Scientist: The target is a PDZ domain-containing protein from Nannocystis, possibly just one domain of it: MSARIILALSLLTACAEPNSGLDELRTRVAGLESQLKQAQVDIETLKGELEGARTLSKLLQDVGGAVTAETLRQPDPAMDLLDEPPETATEFSVARTLLAEDLLRQGRFVPAEKDGKLVGLKVFGIRNDSTLKAMGLKNGDVLLRVDGAPLESVESLPVILQALPQRDRISLDIERKTRPLTLTITVT

The starting design is a 64-residue minibinder: SMSPEKRRAQRAYEEARDDFLYNLEFILMLSSSGKIGEITMEDIKVFKDDFEEFMAAWAAYKAA

Predicted starting complex, target first:
Amino acid sequence: MSARIILALSLLTACAEPNSGLDELRTRVAGLESQLKQAQVDIETLKGELEGARTLSKLLQDVGGAVTAETLRQPDPAMDLLDEPPETATEFSVARTLLAEDLLRQGRFVPAEKDGKLVGLKVFGIRNDSTLKAMGLKNGDVLLRVDGAPLESVESLPVILQALPQRDRISLDIERKTRPLTLTITVT
Amino acid sequence: SMSPEKRRAQRAYEEARDDFLYNLEFILMLSSSGKIGEITMEDIKVFKDDFEEFMAAWAAYKAA
């Protein structure tokens, strides 16, 4: 630290009145301590983000090494032309106690926009053992309406989800692979 | 025509593949938006679990 910086700091301190200078110095020290604590929190946050990024990078390398065009290839659909496809399930039953869980932690909801206007919330990352899955939701679904009410924003979703355990029947209007679909959930 | 067992394995594979690809799409969307730091360790665990399920379903389909 240069002598000019040390001298300047000394002069600022020496110019204060005895009583107000001491109180002013205590306030400045407290402010610096608060800034230091915030910087330490920020560093720990960045360390956590870096660890997550490193873990994800390794996982994506392992995925890229294991996944090939052959593993992504659709089986020949012509061999199944004579077989009836299974019906898409649209009716589900979910226990009331499961609907009281923190459903926002069971998936990721991202705004879906068309022409700059919100049309719904696209869901990703649905856990295999989740209530969201038991309700019939799948990754990639766009949630358009809950019991006929359009989703106005991501911020309205917690209130809507918290109300679900009070219903006897829930209707979810979704878009799946560009097609409209209505999921009906009976609460048990 | 396929056996019922092979047909069930095909549908399980296709579902697991789609789940994995949608989760990969989400991760890539965050990366391209400069939001990779929003990914949590739980998100990584879900993605890893779906990848492993996809690979297992592919192996089961081939074996059926």

Where do they meet?

Colleague: The binder's two helices lie against a helical stretch of the target, including Leu56, Val63 and Thr71, and against strands carrying Arg108, Val110 and Phe124. Charged residues dot the surrounding loops. All the structures and binding changes here are computed predictions, not measurements.

Scientist: Weaker or stronger: the binder with I27V+F54W?

Colleague: Neither, by prediction, so the starting design remains the current lead. In the binder's first helix, the shorter Val27 loses contact with target Leu56. In the second, Trp54 lies against target Ala66, Val67 and Glu70, whereas Phe54 met Thr71 and Leu72. Gains and losses may cancel.

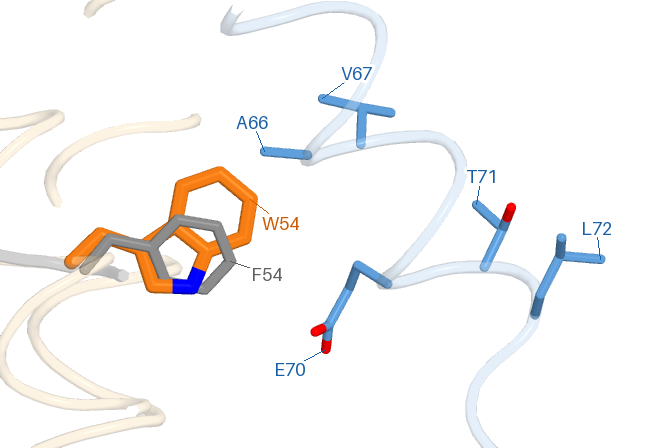
F54W near target Val67, Glu70, Thr71 and Leu72, with the old side chain gray, the new one orange and target residues blue. Each close-up shows one of several predicted models, with close polar atoms joined by dashes; only those that persist from model to model count as bonds in the text.

Scientist: If N23K went into the binder, would the complex be more or less stable?

Colleague: Much less stable, the prediction says. Asn23, in the binder's first helix, hydrogen-bonds to the backbone of target Gly125. With lysine there is no reliable pose to inspect, but a long, charged side chain plausibly fits badly where a short amide meets the backbone.

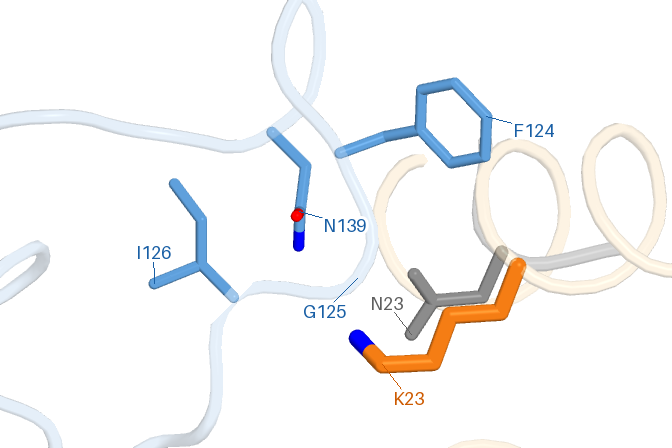
N23K beside target Phe124, Gly125 and Asn139.

Scientist: Can the Q10R+S31I variant out-bind the current lead?

Colleague: Yes, it is predicted to, and it becomes the lead. Both replacements are in the first helix. Binder Gln10 touched target Pro75 and hydrogen-bonded to Asp80. Arg10 still touches Pro75 and forms salt bridges with Asp80 and Asp83. Ile31 grazes target Leu56 and Leu60, where serine had no lasting contact. Positive charge suits that acidic patch, though either replacement could contribute.

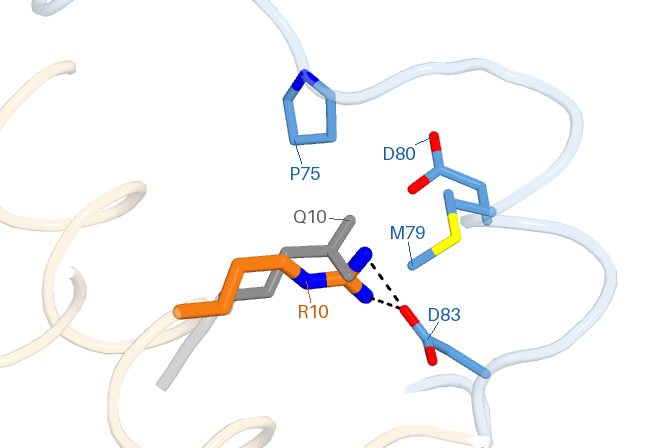
Q10R with target Pro75, Asp80 and Asp83.

Scientist: Describe how the F26W+I36E variant binds compared with the current lead.

Colleague: It is predicted to bind more weakly. Phe26, in the binder's first helix, rests on target Arg108, Val110 and Phe124. Tryptophan loses Val110, and the neighboring binder residues Glu25 and Met29 lose contacts too, so the larger ring may crowd this patch. Loop position 36 has no stable target contact as either residue.

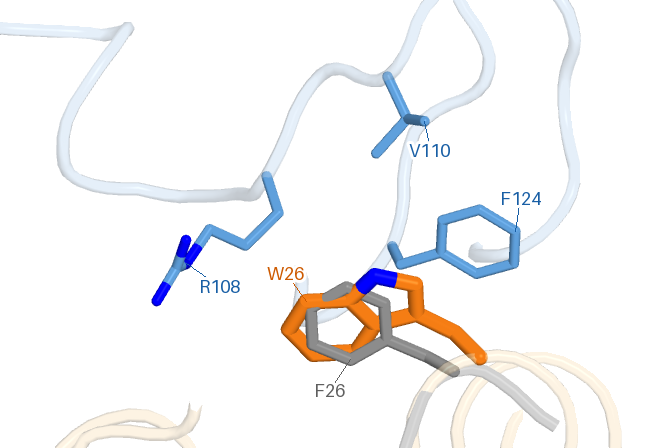
F26W against target Arg108, Val110 and Phe124.

Scientist: Relative to the current lead, is E14F+E38S a tighter or a looser binder?

Colleague: Looser, as modelled. Glu14, in the binder's first helix, lies against target Pro75, near the like charge of Asp80. Phenylalanine removes that possible repulsion but finds no steady partner. Loop residue 38 only brushes target Arg108 either way. Salt bridges from binder Arg7 and Glu25 also disappear, and neither replacement can be singled out.

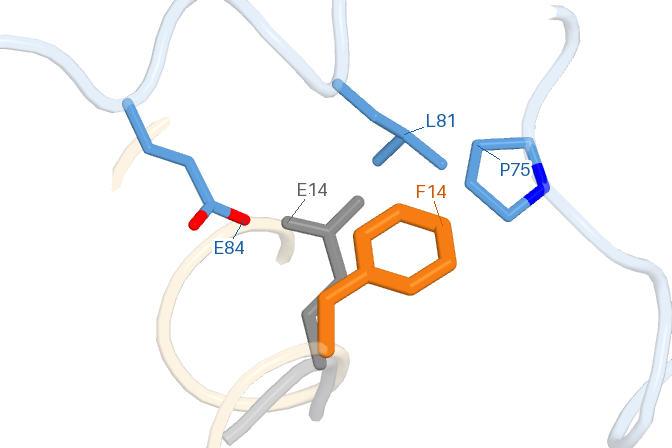
E14F near target Pro75, Leu81 and Glu84.

Scientist: What would you expect R10Y+N23K to do to the strength of binding, if anything?

Colleague: Probably weaken it greatly. Binder Tyr10 touches target Pro75 and Met79 but cannot make arginine's salt bridges. Lys23 sits against target Gly125 and Asn139, with its backbone hydrogen bond shifted from Gly125 to Ile126. N23K was already very damaging alone, so the tyrosine's share is unclear.

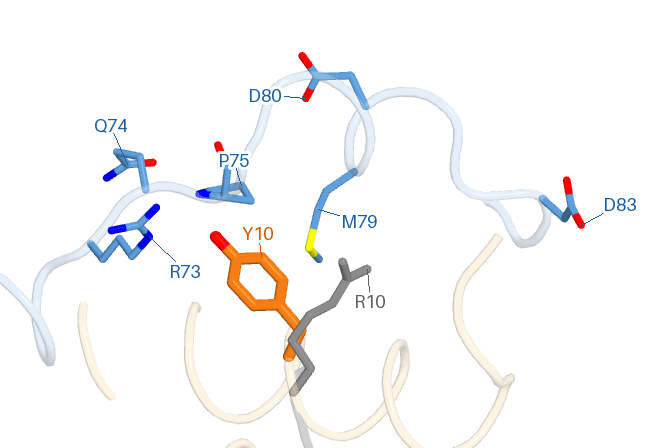
R10Y among target Pro75, Met79, Asp80 and Asp83.

Scientist: Weaker or stronger: the binder with L24F+F26M?

Colleague: Far weaker, by prediction. In the binder's first helix, Phe24 reaches target Leu60 and Val63, where leucine only skimmed Leu60. Met26, however, keeps just Phe124 of the old ring's three partners, and Glu25 and Met29 again lose contacts. A flexible chain may cover these strands less well than a flat ring, though Phe24 could also be costly.

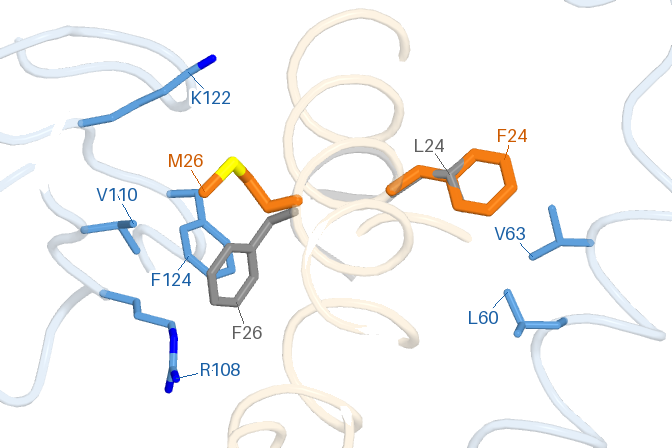
L24F and F26M with target Leu60, Val63, Arg108, Val110 and Phe124.

Scientist: With E38S+W58H, would the complex be more or less stable?

Colleague: Less stable, in the model. Trp58, in the binder's second helix, spans target Glu70 and Thr71, while the smaller histidine reaches only Thr71. Ser38, like the glutamate, hardly meets target Arg108. The lost ring surface may matter, but both variants containing E38S are predicted weaker, so losing its negative charge might too.

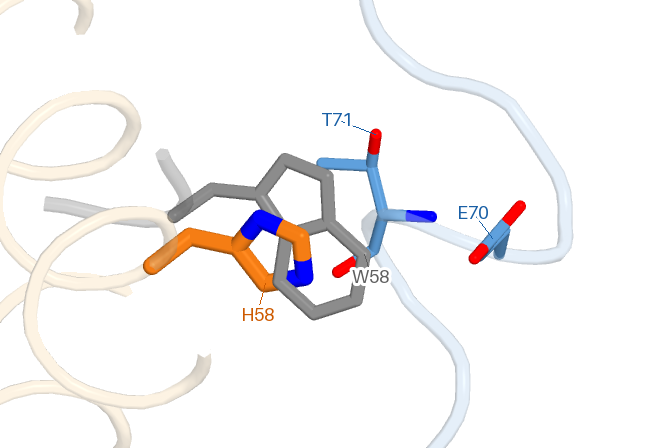
W58H beside target Glu70 and Thr71.

Scientist: Can the F26K variant out-bind the current lead?

Colleague: No, it is predicted to fall far short, and no trustworthy pose emerges. This replacement comes alone, so it directly implicates binder position 26. Lysine removes the ring that covered target Arg108, Val110 and Phe124, and it would presumably bring positive charge near Arg108.

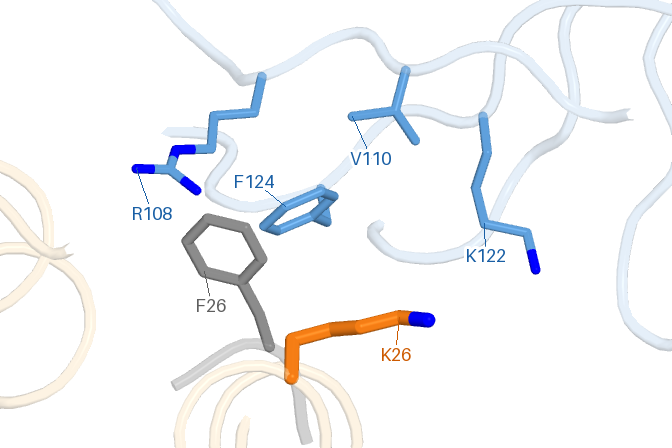
F26K with target Arg108, Val110, Lys122 and Phe124.

Scientist: How does the E25P+I27V variant bind compared with the current lead?

Colleague: Much more weakly, according to the prediction. Binder Glu25 forms a salt bridge with target Lys122 and leans on Phe124. Proline does neither, and it lacks the backbone hydrogen a helix needs. Val27 keeps isoleucine's contact with target Leu56 this time. Since I27V appeared earlier in a tie, proline is the likelier cause.

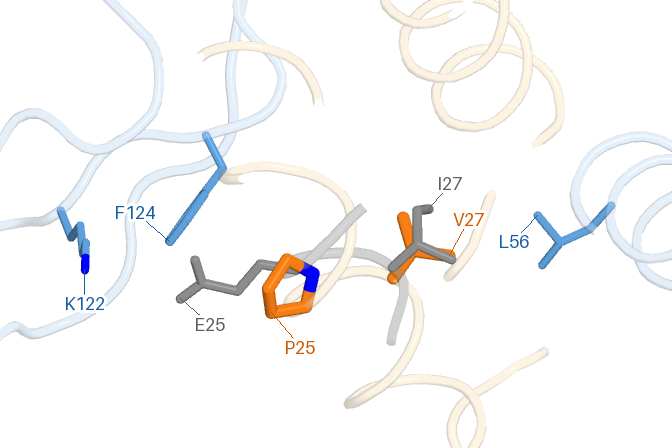
E25P and I27V with target Leu56, Lys122 and Phe124.

Scientist: Is the L30P variant a tighter or a looser binder than the current lead?

Colleague: Far looser, as computed. Binder Leu30 only brushes target Arg108, and losing so little hardly explains the drop. Proline probably distorts the first helix, which would fit binder Glu25 losing its hold on target Lys122 and Phe124.

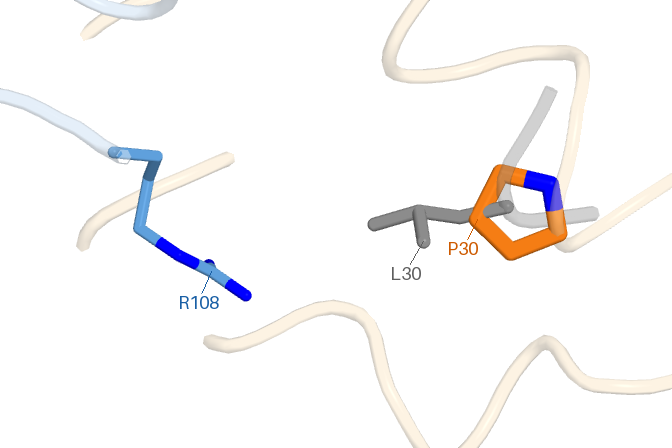
L30P near target Arg108.

Scientist: What would you expect F51H to do to binding?

Colleague: Probably strengthen it, and this variant becomes the current lead. Phe51, in the binder's second helix, lies against target Asp62, Val63 and Ala66. Histidine keeps only Val63, and binder Met55 loses Ala66. The contacts don't explain the gain, though a smaller, more polar ring might be more comfortable near an aspartate.

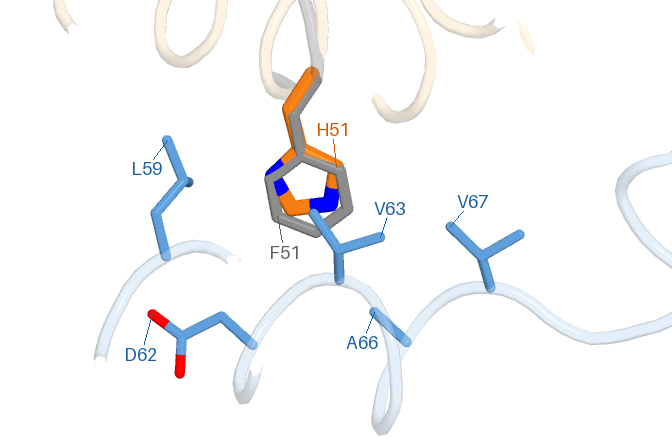
F51H alongside target Asp62, Val63 and Ala66.

Scientist: Weaker or stronger: the binder with E42V+V46R?

Colleague: Much weaker, the model predicts. In the binder's second helix, Val42 gives up glutamate's salt bridge to target Arg127. Arg46 keeps valine's contact with target Gly125 and adds a hydrogen bond to its backbone, but puts positive charge next to Arg127. Together they likely turn attraction into repulsion.

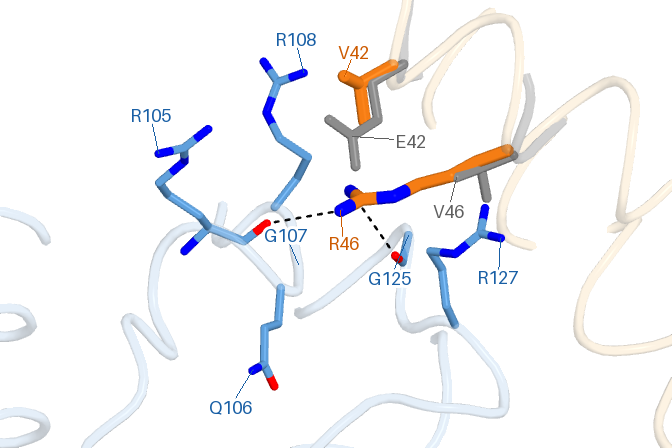
E42V and V46R near target Arg108, Gly125 and Arg127.

Scientist: If I36E+M41Q went in, would the complex be more or less stable?

Colleague: More stable, by prediction, so both are carried forward. Binder loop residue 36 has no regular target contact before or after, and residue 41, in the second helix, just grazes target Gly52 either way. Direct contacts offer little explanation, but polar side chains may suit positions that the target leaves uncovered. The gain also suggests that tryptophan was the trouble in F26W+I36E.

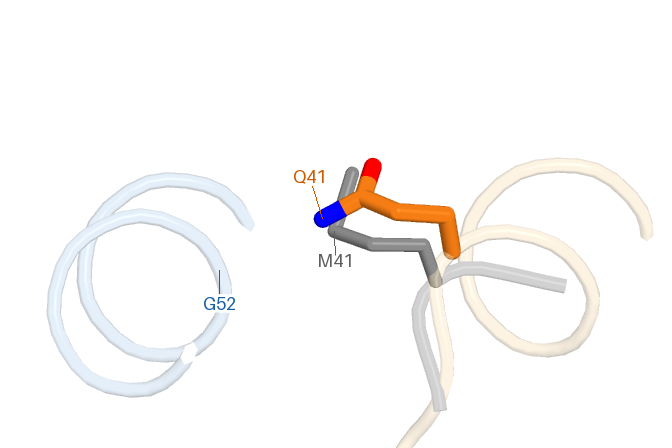
M41Q near target Gly52.

Scientist: Can the L24I+F54R variant out-bind the current lead?

Colleague: No, it is a predicted tie, and the lead stays. Binder residue 24 shifts from target Leu60 to Val63. Arg54 trades phenylalanine's packing against target Val67, Thr71 and Leu72 for a salt bridge with Glu70, close to the like charge of Arg73. The bridge may offset the lost packing.

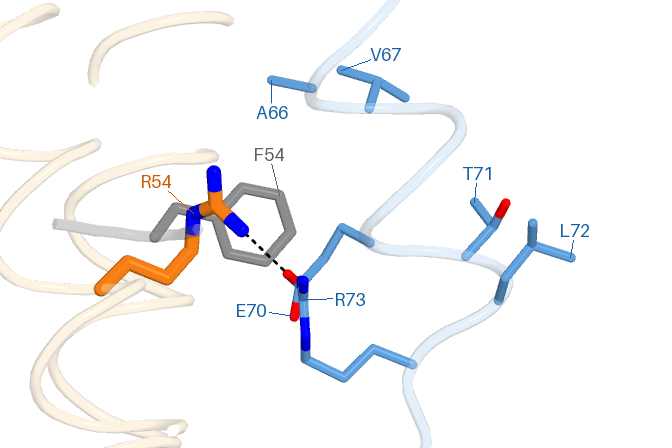
F54R among target Val67, Glu70, Thr71, Leu72 and Arg73.

Scientist: Describe how the D18E variant binds compared with the current lead.

Colleague: It is predicted to bind more weakly. Residue 18, in the binder's first helix, forms a salt bridge with target Lys177 as either acid. However, binder Leu21 loses target Leu72, and binder Phe54 loses Val67. The extra methylene may nudge the helices out of position.

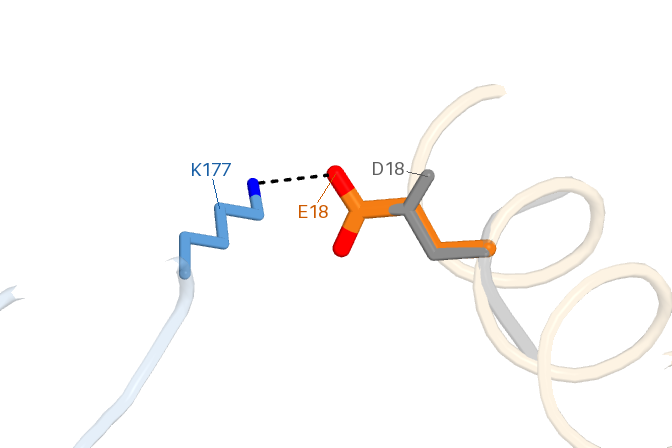
D18E with target Lys177.

Scientist: Which design is best overall?

Colleague: The one carrying Q10R+S31I+I36E+M41Q+F51H, predicted to bind far better than the start, with a confidently modelled interface: SMSPEKRRARRAYEEARDDFLYNLEFILMLISSGKEGEITQEDIKVFKDDHEEFMAAWAAYKAA

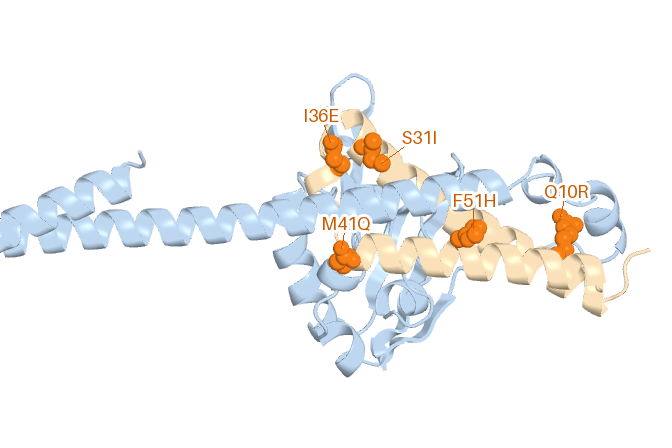
The whole final complex, with the target pale blue, the binder pale orange and side chains that differ from the start as orange spheres.

Scientist: So what does this target want from a binder?

Colleague: The predictions favor Phe26 over the target's Arg108, Val110 and Phe124, and Asn23 against the Gly125 backbone. Nonpolar binder residues, including Phe20, Ile27 and Phe47, cover the target's helical stretch from Leu56 to Val67, with Trp58 further along. Around these, the favored design matches charges, binder to target: Arg10 to Asp80, Asp18 to Lys177, Glu25 to Lys122 and Glu42 to Arg127. Several of those preferences rest on paired replacements, so they are less certain.

The predictions also favor histidine over phenylalanine at binder position 51 and the polar pair Glu36 and Gln41, while position 54 appears tolerant. They argue against lysine at 23 or 26, proline within the first helix, a longer acid at 18, and swapping negative for positive charge near the target's Arg127.